Target, the IrrE N-terminal-like domain-containing protein from Romboutsia: MKINYIRETLRRVTYCYDSSDPEELINAMGIKLNYLPNYTDINKLKGCYGMIKGEKVILIHPDLDDIGRREVCAHELGHAVLHPTTNALFLATYTYFRLGTLETEADTGASELLLSDEICYKYIGKEYNEIAYLEKVPVRYVELKMNNFKKRTSKVMKC

Starting design, a 65-residue minibinder: SNPELWRRIVNRLMAISDAKREIRETRNAPDSELTPAEKKRRVAAAFKRIRELQAEIQELVKQMN

Co-folded model of the target and the binder:
């Protein structure tokens, strides 16, 4: 799946529902948001997306803090938007590559949702860990955002 | 029942998380710890386990109300 498709899709969702908040979007899109059982080991499973009896369902760990909840909701919303008919839990034949690719695509979608293009200019000269702290996102989302920005500007600058 | 089915599904989801972590750790292990051939075998076995767990989850989901 190409980065421009991911960007365009997430921008369309934010425009359609007038929100970039993952939980508001989940609710507005009619996706069920429920809690994983309390006995779930948070270090093994923080959230998942699936389809149950034709309904899109996101489950999140009840012990996530606000930052963690926002991150996990953005990631699982990425699956719901980009992989709507694919259930990562039920993938069959192409699981090895599709599983890794699907997670990277969901993270890319989450990074585009949570970080505006303006951050690419706002934080010139800052290290990615510092940007992640200021924006209250995982550093990997900053890495995805900035690396994709560099790829876009590199292609434009080549003559 | 749905609570028991959920418990079985969640346990398998956590086992998939363990298998994914094993794949990452195996791929990142120094060659002094694991040869490339051993890495390939371990990664393949972990993916096979993930596929089996996913198939089991799919059957459990079919039983949900």

The binder's first helix lay along the target loop running from P37 to L45, and its second helix reached target I52 and the region around F90. All structures and binding outcomes here were computed, not measured. Each mutant was built on the incumbent, the best design so far, and compared with it; changes always refer to binder residues.

The first mutant was W6L, in the first helix, where the tryptophan had rested against target strand residues I52 and L59. Computed binding went up, and W6L was carried forward. The leucine touched target P37 instead, and binder L13 gained target C48, although the binder's tail lost its backbone hydrogen bonds to target K53. A smaller side chain may have let the helix sit better.

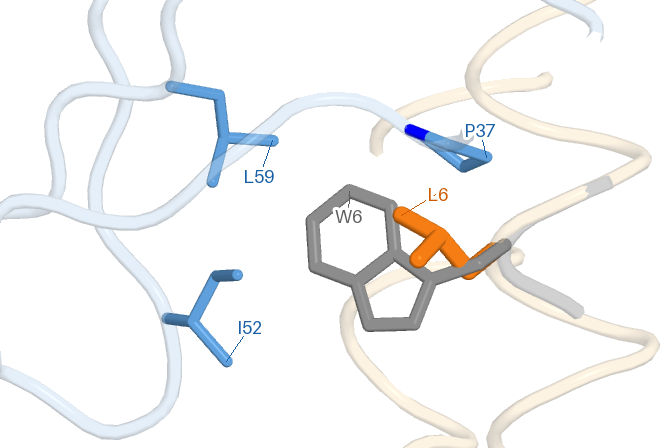
W6L, with the old side chain in gray, the new one in orange, and target P37, I52 and L59 in blue. Each close-up shows one of several predicted models, with close polar atoms joined by dashes; the description keeps to bonds found in a majority of the models.

S17R/M64R replaced a first-helix serine that hydrogen-bonded to the backbone of target K44 and a tail methionine that touched target I52. Computed binding fell sharply, and the incumbent stayed. The binder could not be placed reliably, so there were no contacts to interpret. Arginine might be unwelcome near target K44 or K53, but neither change could be singled out.

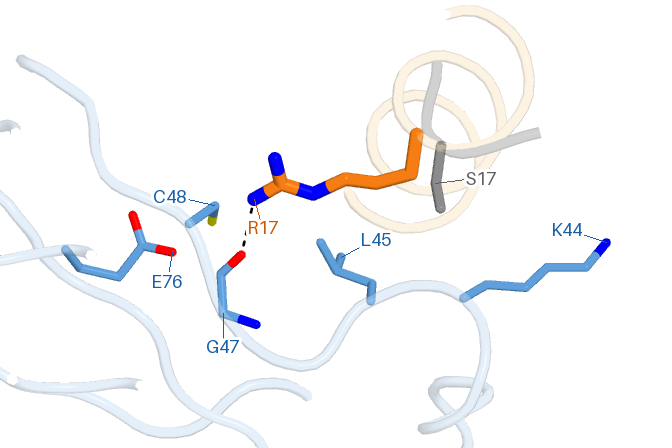
S17R with target K44, L45, G47, C48 and E76.

In L13M/M14E, both on the first helix, the leucine had touched target L45 and C48, and the methionine target T40, D41, K44 and L45. Predicted binding held about level, and the pair was not kept. Binder M13 added target L89 and F90, while E14 packed only against target K44 and hydrogen-bonded to the backbone of target D41. Either both changes were tolerated or their effects cancelled.

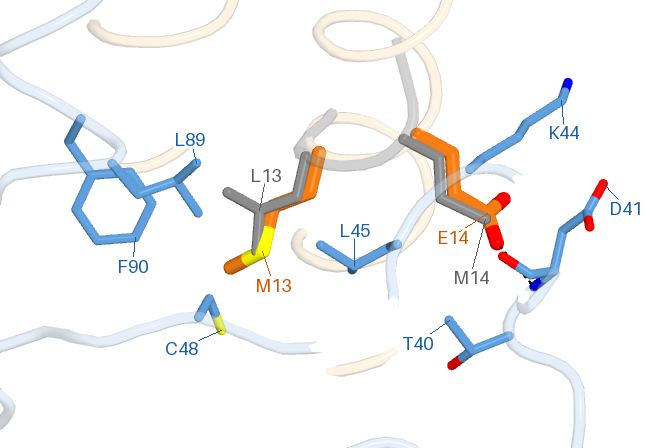
L13M/M14E with target T40, D41, K44, L45, C48, L89 and F90.

L13K put a charge where leucine had met target L45 and C48. Computed binding went far down. The lysine touched target L45 and L89 and hydrogen-bonded to the backbone of target A88, but lost C48. That bond probably could not repay the cost of drawing a charged group out of water into nonpolar surroundings.

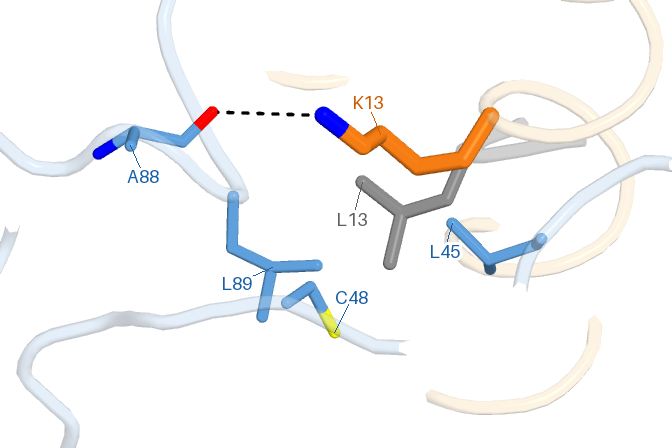
L13K with target L45, C48, A88 and L89.

V10L/L13K combined that lysine with a change one turn earlier, where valine had contacted target P37, Y39 and T40. Predicted binding went down, and the incumbent remained. Binder L10 traded target T40 for L36, and K13 lay against target L45 and C48. The drop was milder than with L13K alone, so L10 may have partly compensated in this setting.

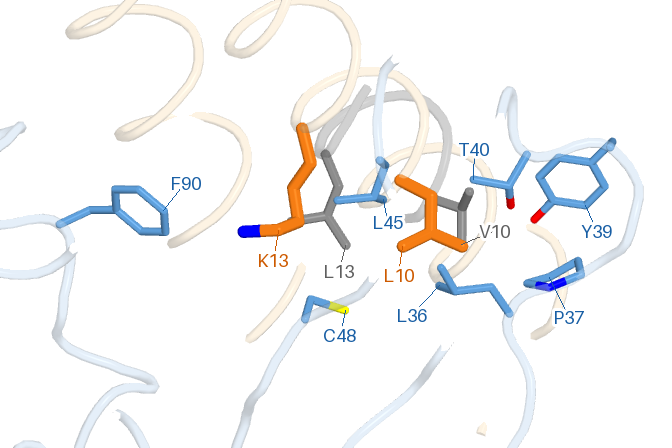
V10L/L13K with target L36, P37, Y39, T40, L45, C48 and F90.

N11Q/M64F changed a first-helix asparagine that only grazed target Y39, along with the tail methionine on target I52. Computed binding rose, and both changes joined W6L in the incumbent. The binder shifted: F64 kept target I52 and made a backbone hydrogen bond to target K53, while target F90 gained binder L13 and lost binder Q58. Q11 made no lasting contact, which suggested a role for the aromatic ring, but the changes were never separated.

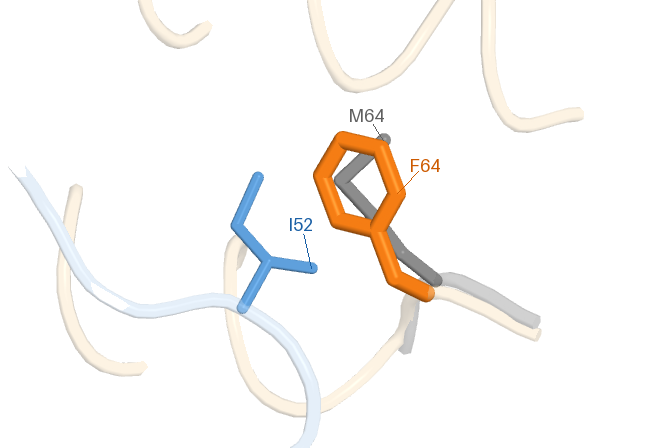
M64F with target I52.

N65W altered the binder's terminal asparagine, which had just brushed target K53. The result was lower computed binding. The tryptophan lay against target I52 and K53 and made a backbone hydrogen bond to the latter, but binder V61 and F64 both lost I52, and binder L13 lost target F90. The large ring seemed to displace more useful packing than it supplied.

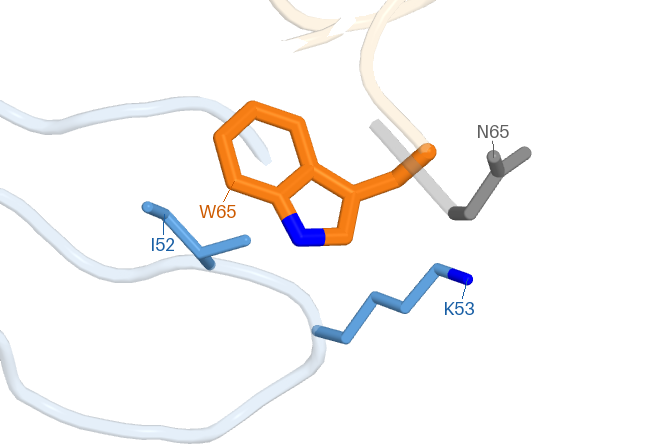
N65W with target I52 and K53.

L13F/D18G replaced the leucine now touching target L45, C48 and F90, and a first-helix aspartate salt-bridged to target K44. Predicted binding dropped steeply, leaving no trustworthy model of the complex. Crowding by the ring, loss of the salt bridge and glycine's tendency to loosen helices were all plausible causes.

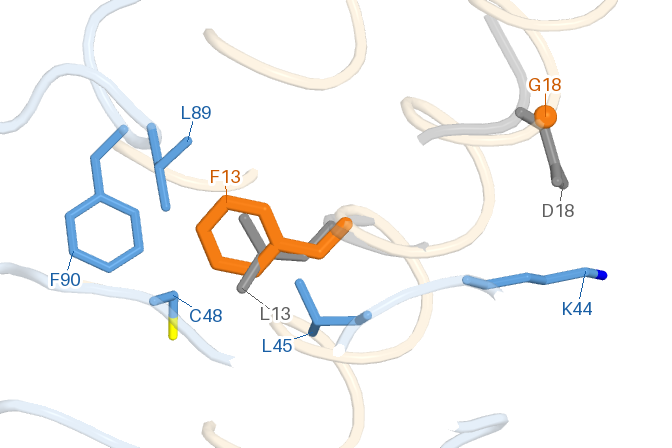
L13F/D18G with target K44, L45, C48, L89 and F90.

L13K was then made on the current incumbent, whose leucine sat among target L45, C48 and F90. Computed binding again went down by a wide margin. The binder moved, and its lysine kept target L45 and C48 and bonded to the backbone of A88, but lost F90. Burying a charge remained the likely problem.

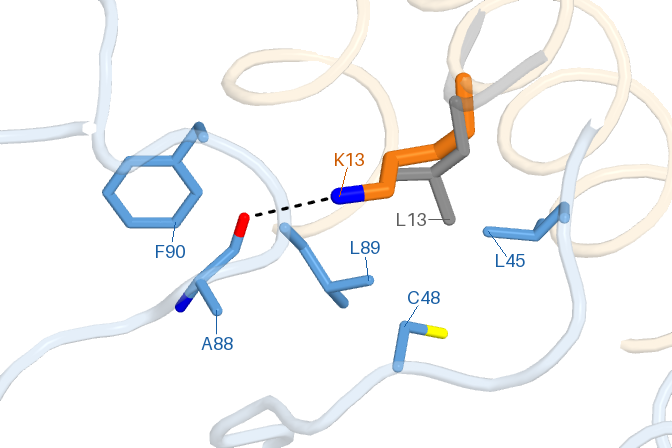
L13K with target L45, C48, A88, L89 and F90.

V10Y enlarged the valine that lay against target P37, Y39 and T40. A large fall in predicted binding followed. The tyrosine kept target P37 and reached L36 and L59, but left Y39 and T40, and binder L6 lost its hold on P37. The ring was probably too big for the valine's place along the loop.

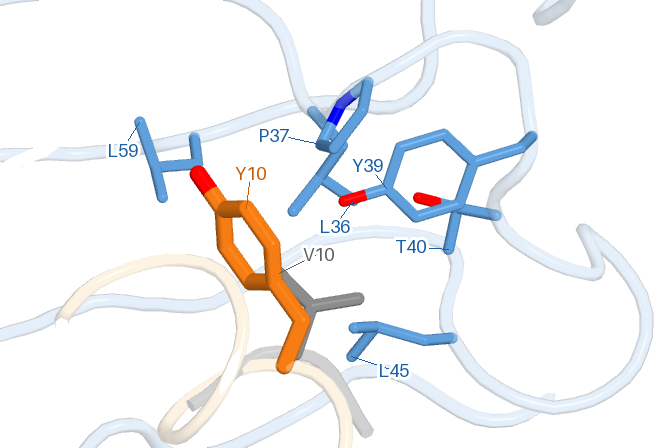
V10Y with target L36, P37, Y39, T40, L45 and L59.

L13M, this time alone, replaced the leucine in contact with target L45, C48 and F90. Computed binding was essentially unchanged, and leucine stayed. Methionine touched the same residues, suggesting that a flexible nonpolar side chain of similar size could do the same job.

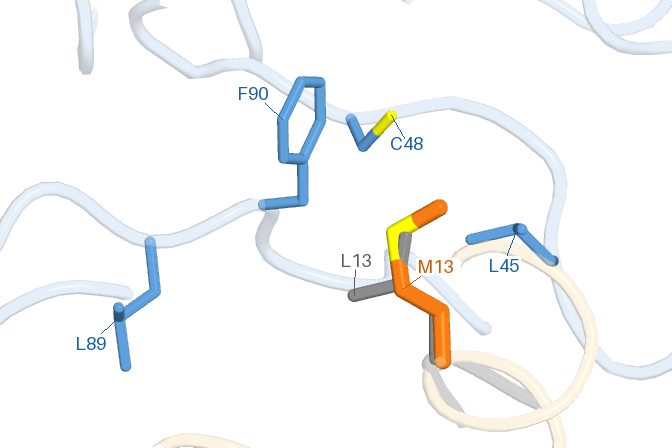
L13M with target L45, C48, L89 and F90.

S17E exchanged the serine that both touched target K44 and hydrogen-bonded to its backbone. Predicted binding declined. Glutamate still touched the lysine, but lost the hydrogen bond and formed no salt bridge in return. The short hydroxyl apparently suited this close approach to the target backbone better than a longer, charged group.

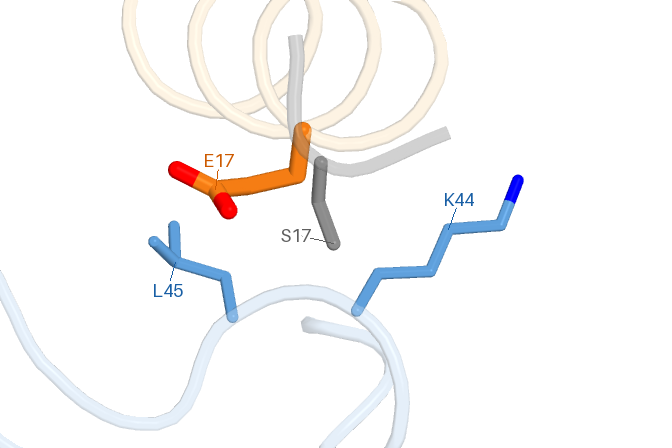
S17E with target K44 and L45.

R24V lay farther along the first helix, where the arginine had no stable contact with the target. Computed binding went up, and this mutant became the incumbent. The valine settled against target loop residues F97 and L99, although binder I57 lost target F90. Covering this nonpolar patch likely accounted for the gain.

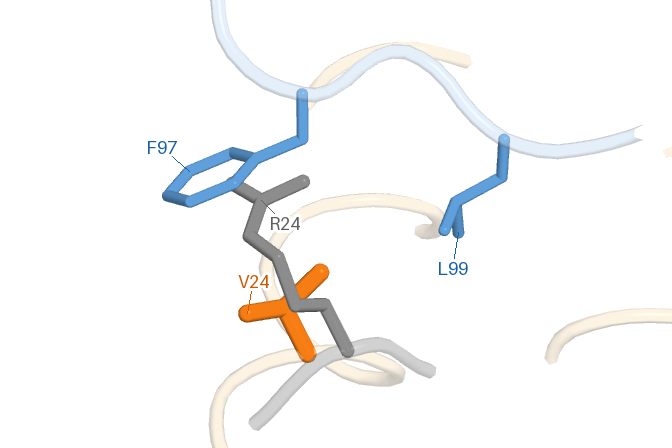
R24V with target F97 and L99.

S17E was repeated on the new incumbent, where the serine touched target T95 as well as bonding to the backbone of target K44. Once more, computed binding went down. Glutamate retained only the packing against K44, supporting the idea that serine's size and hydrogen bond mattered.

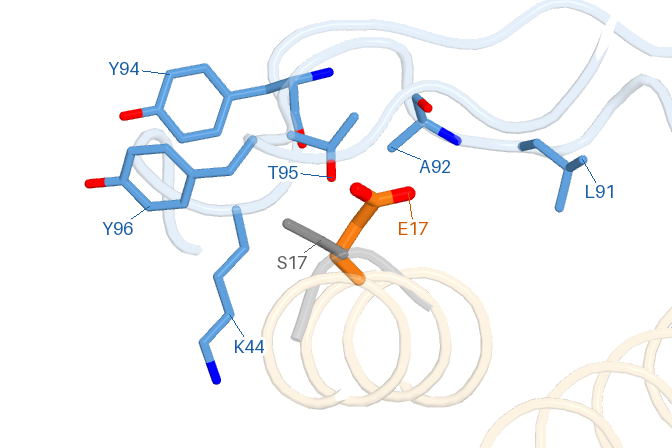
S17E with target K44, L91, A92, Y94, T95 and Y96.

V24Y put an aromatic ring where valine had touched target F97 and L99. Predicted binding stayed about the same, so valine was retained. Tyrosine contacted only F97, and perhaps its broader surface there made up for losing L99.

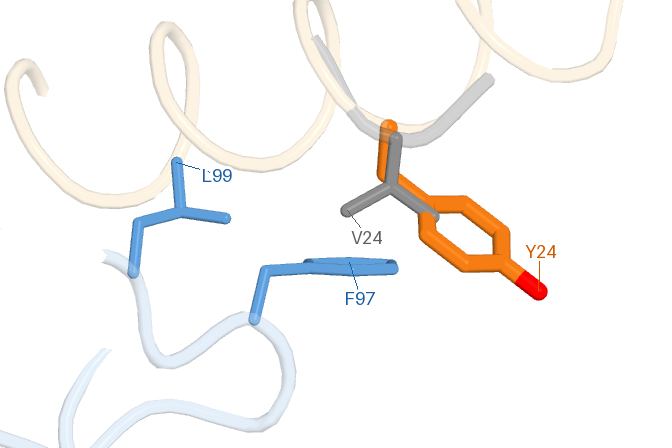
V24Y with target F97 and L99.

L6F replaced the leucine resting on target P37. This lowered computed binding, and the incumbent stood. Phenylalanine left P37 for target L59, which the original tryptophan had also touched. Both aromatic residues thus fared worse than leucine, consistent with a preference for a smaller side chain beside the proline.

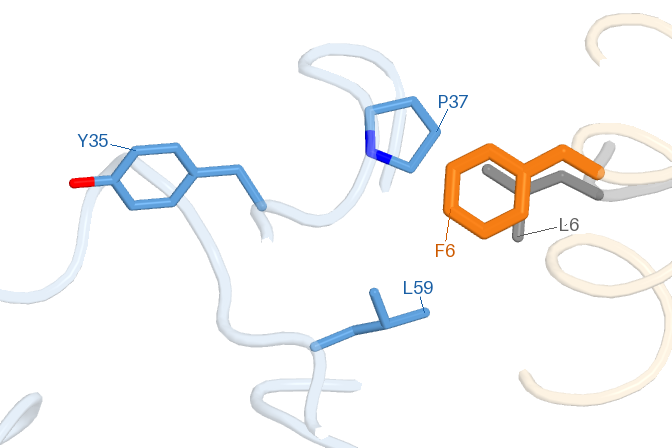
L6F with target Y35, P37 and L59.

The best design overall was W6L/N11Q/R24V/M64F, with computed binding far above that of the start and a confidently modelled interface.

Its sequence: SNPELLRRIVQRLMAISDAKREIVETRNAPDSELTPAEKKRRVAAAFKRIRELQAEIQELVKQFN

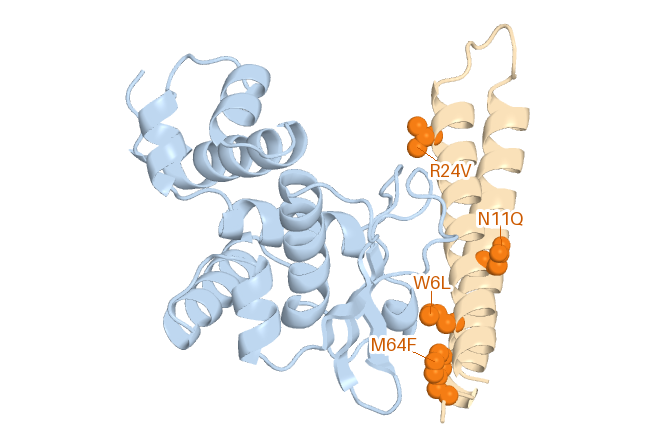
The final complex, with the target in pale blue, the binder in pale orange, and side chains that differ from the start as orange spheres.

The predictions favored a first helix presenting modestly sized nonpolar side chains: leucine at 6 against target P37, valine at 10 against target P37, Y39 and T40, and leucine or methionine at 13 against target L45 and C48. At 24, valine extended this face to target F97 and L99, and tyrosine served about as well. The polar part centered on target K44, whose backbone bonded to binder S17 and whose charge paired with binder D18, with binder M14 packed alongside; neither 14 nor 18 was varied alone. At the binder's other end, V61 and F64 covered target I52, though F64 was only tested together with Q11.

The predictions argued against lysine at 13, aromatic rings at 6, tyrosine at 10, glutamate at 17 and tryptophan at 65. Several of these made new contacts while giving up existing ones, so the models favored adding nonpolar coverage where it left the main packing and the serine's hydrogen bond intact.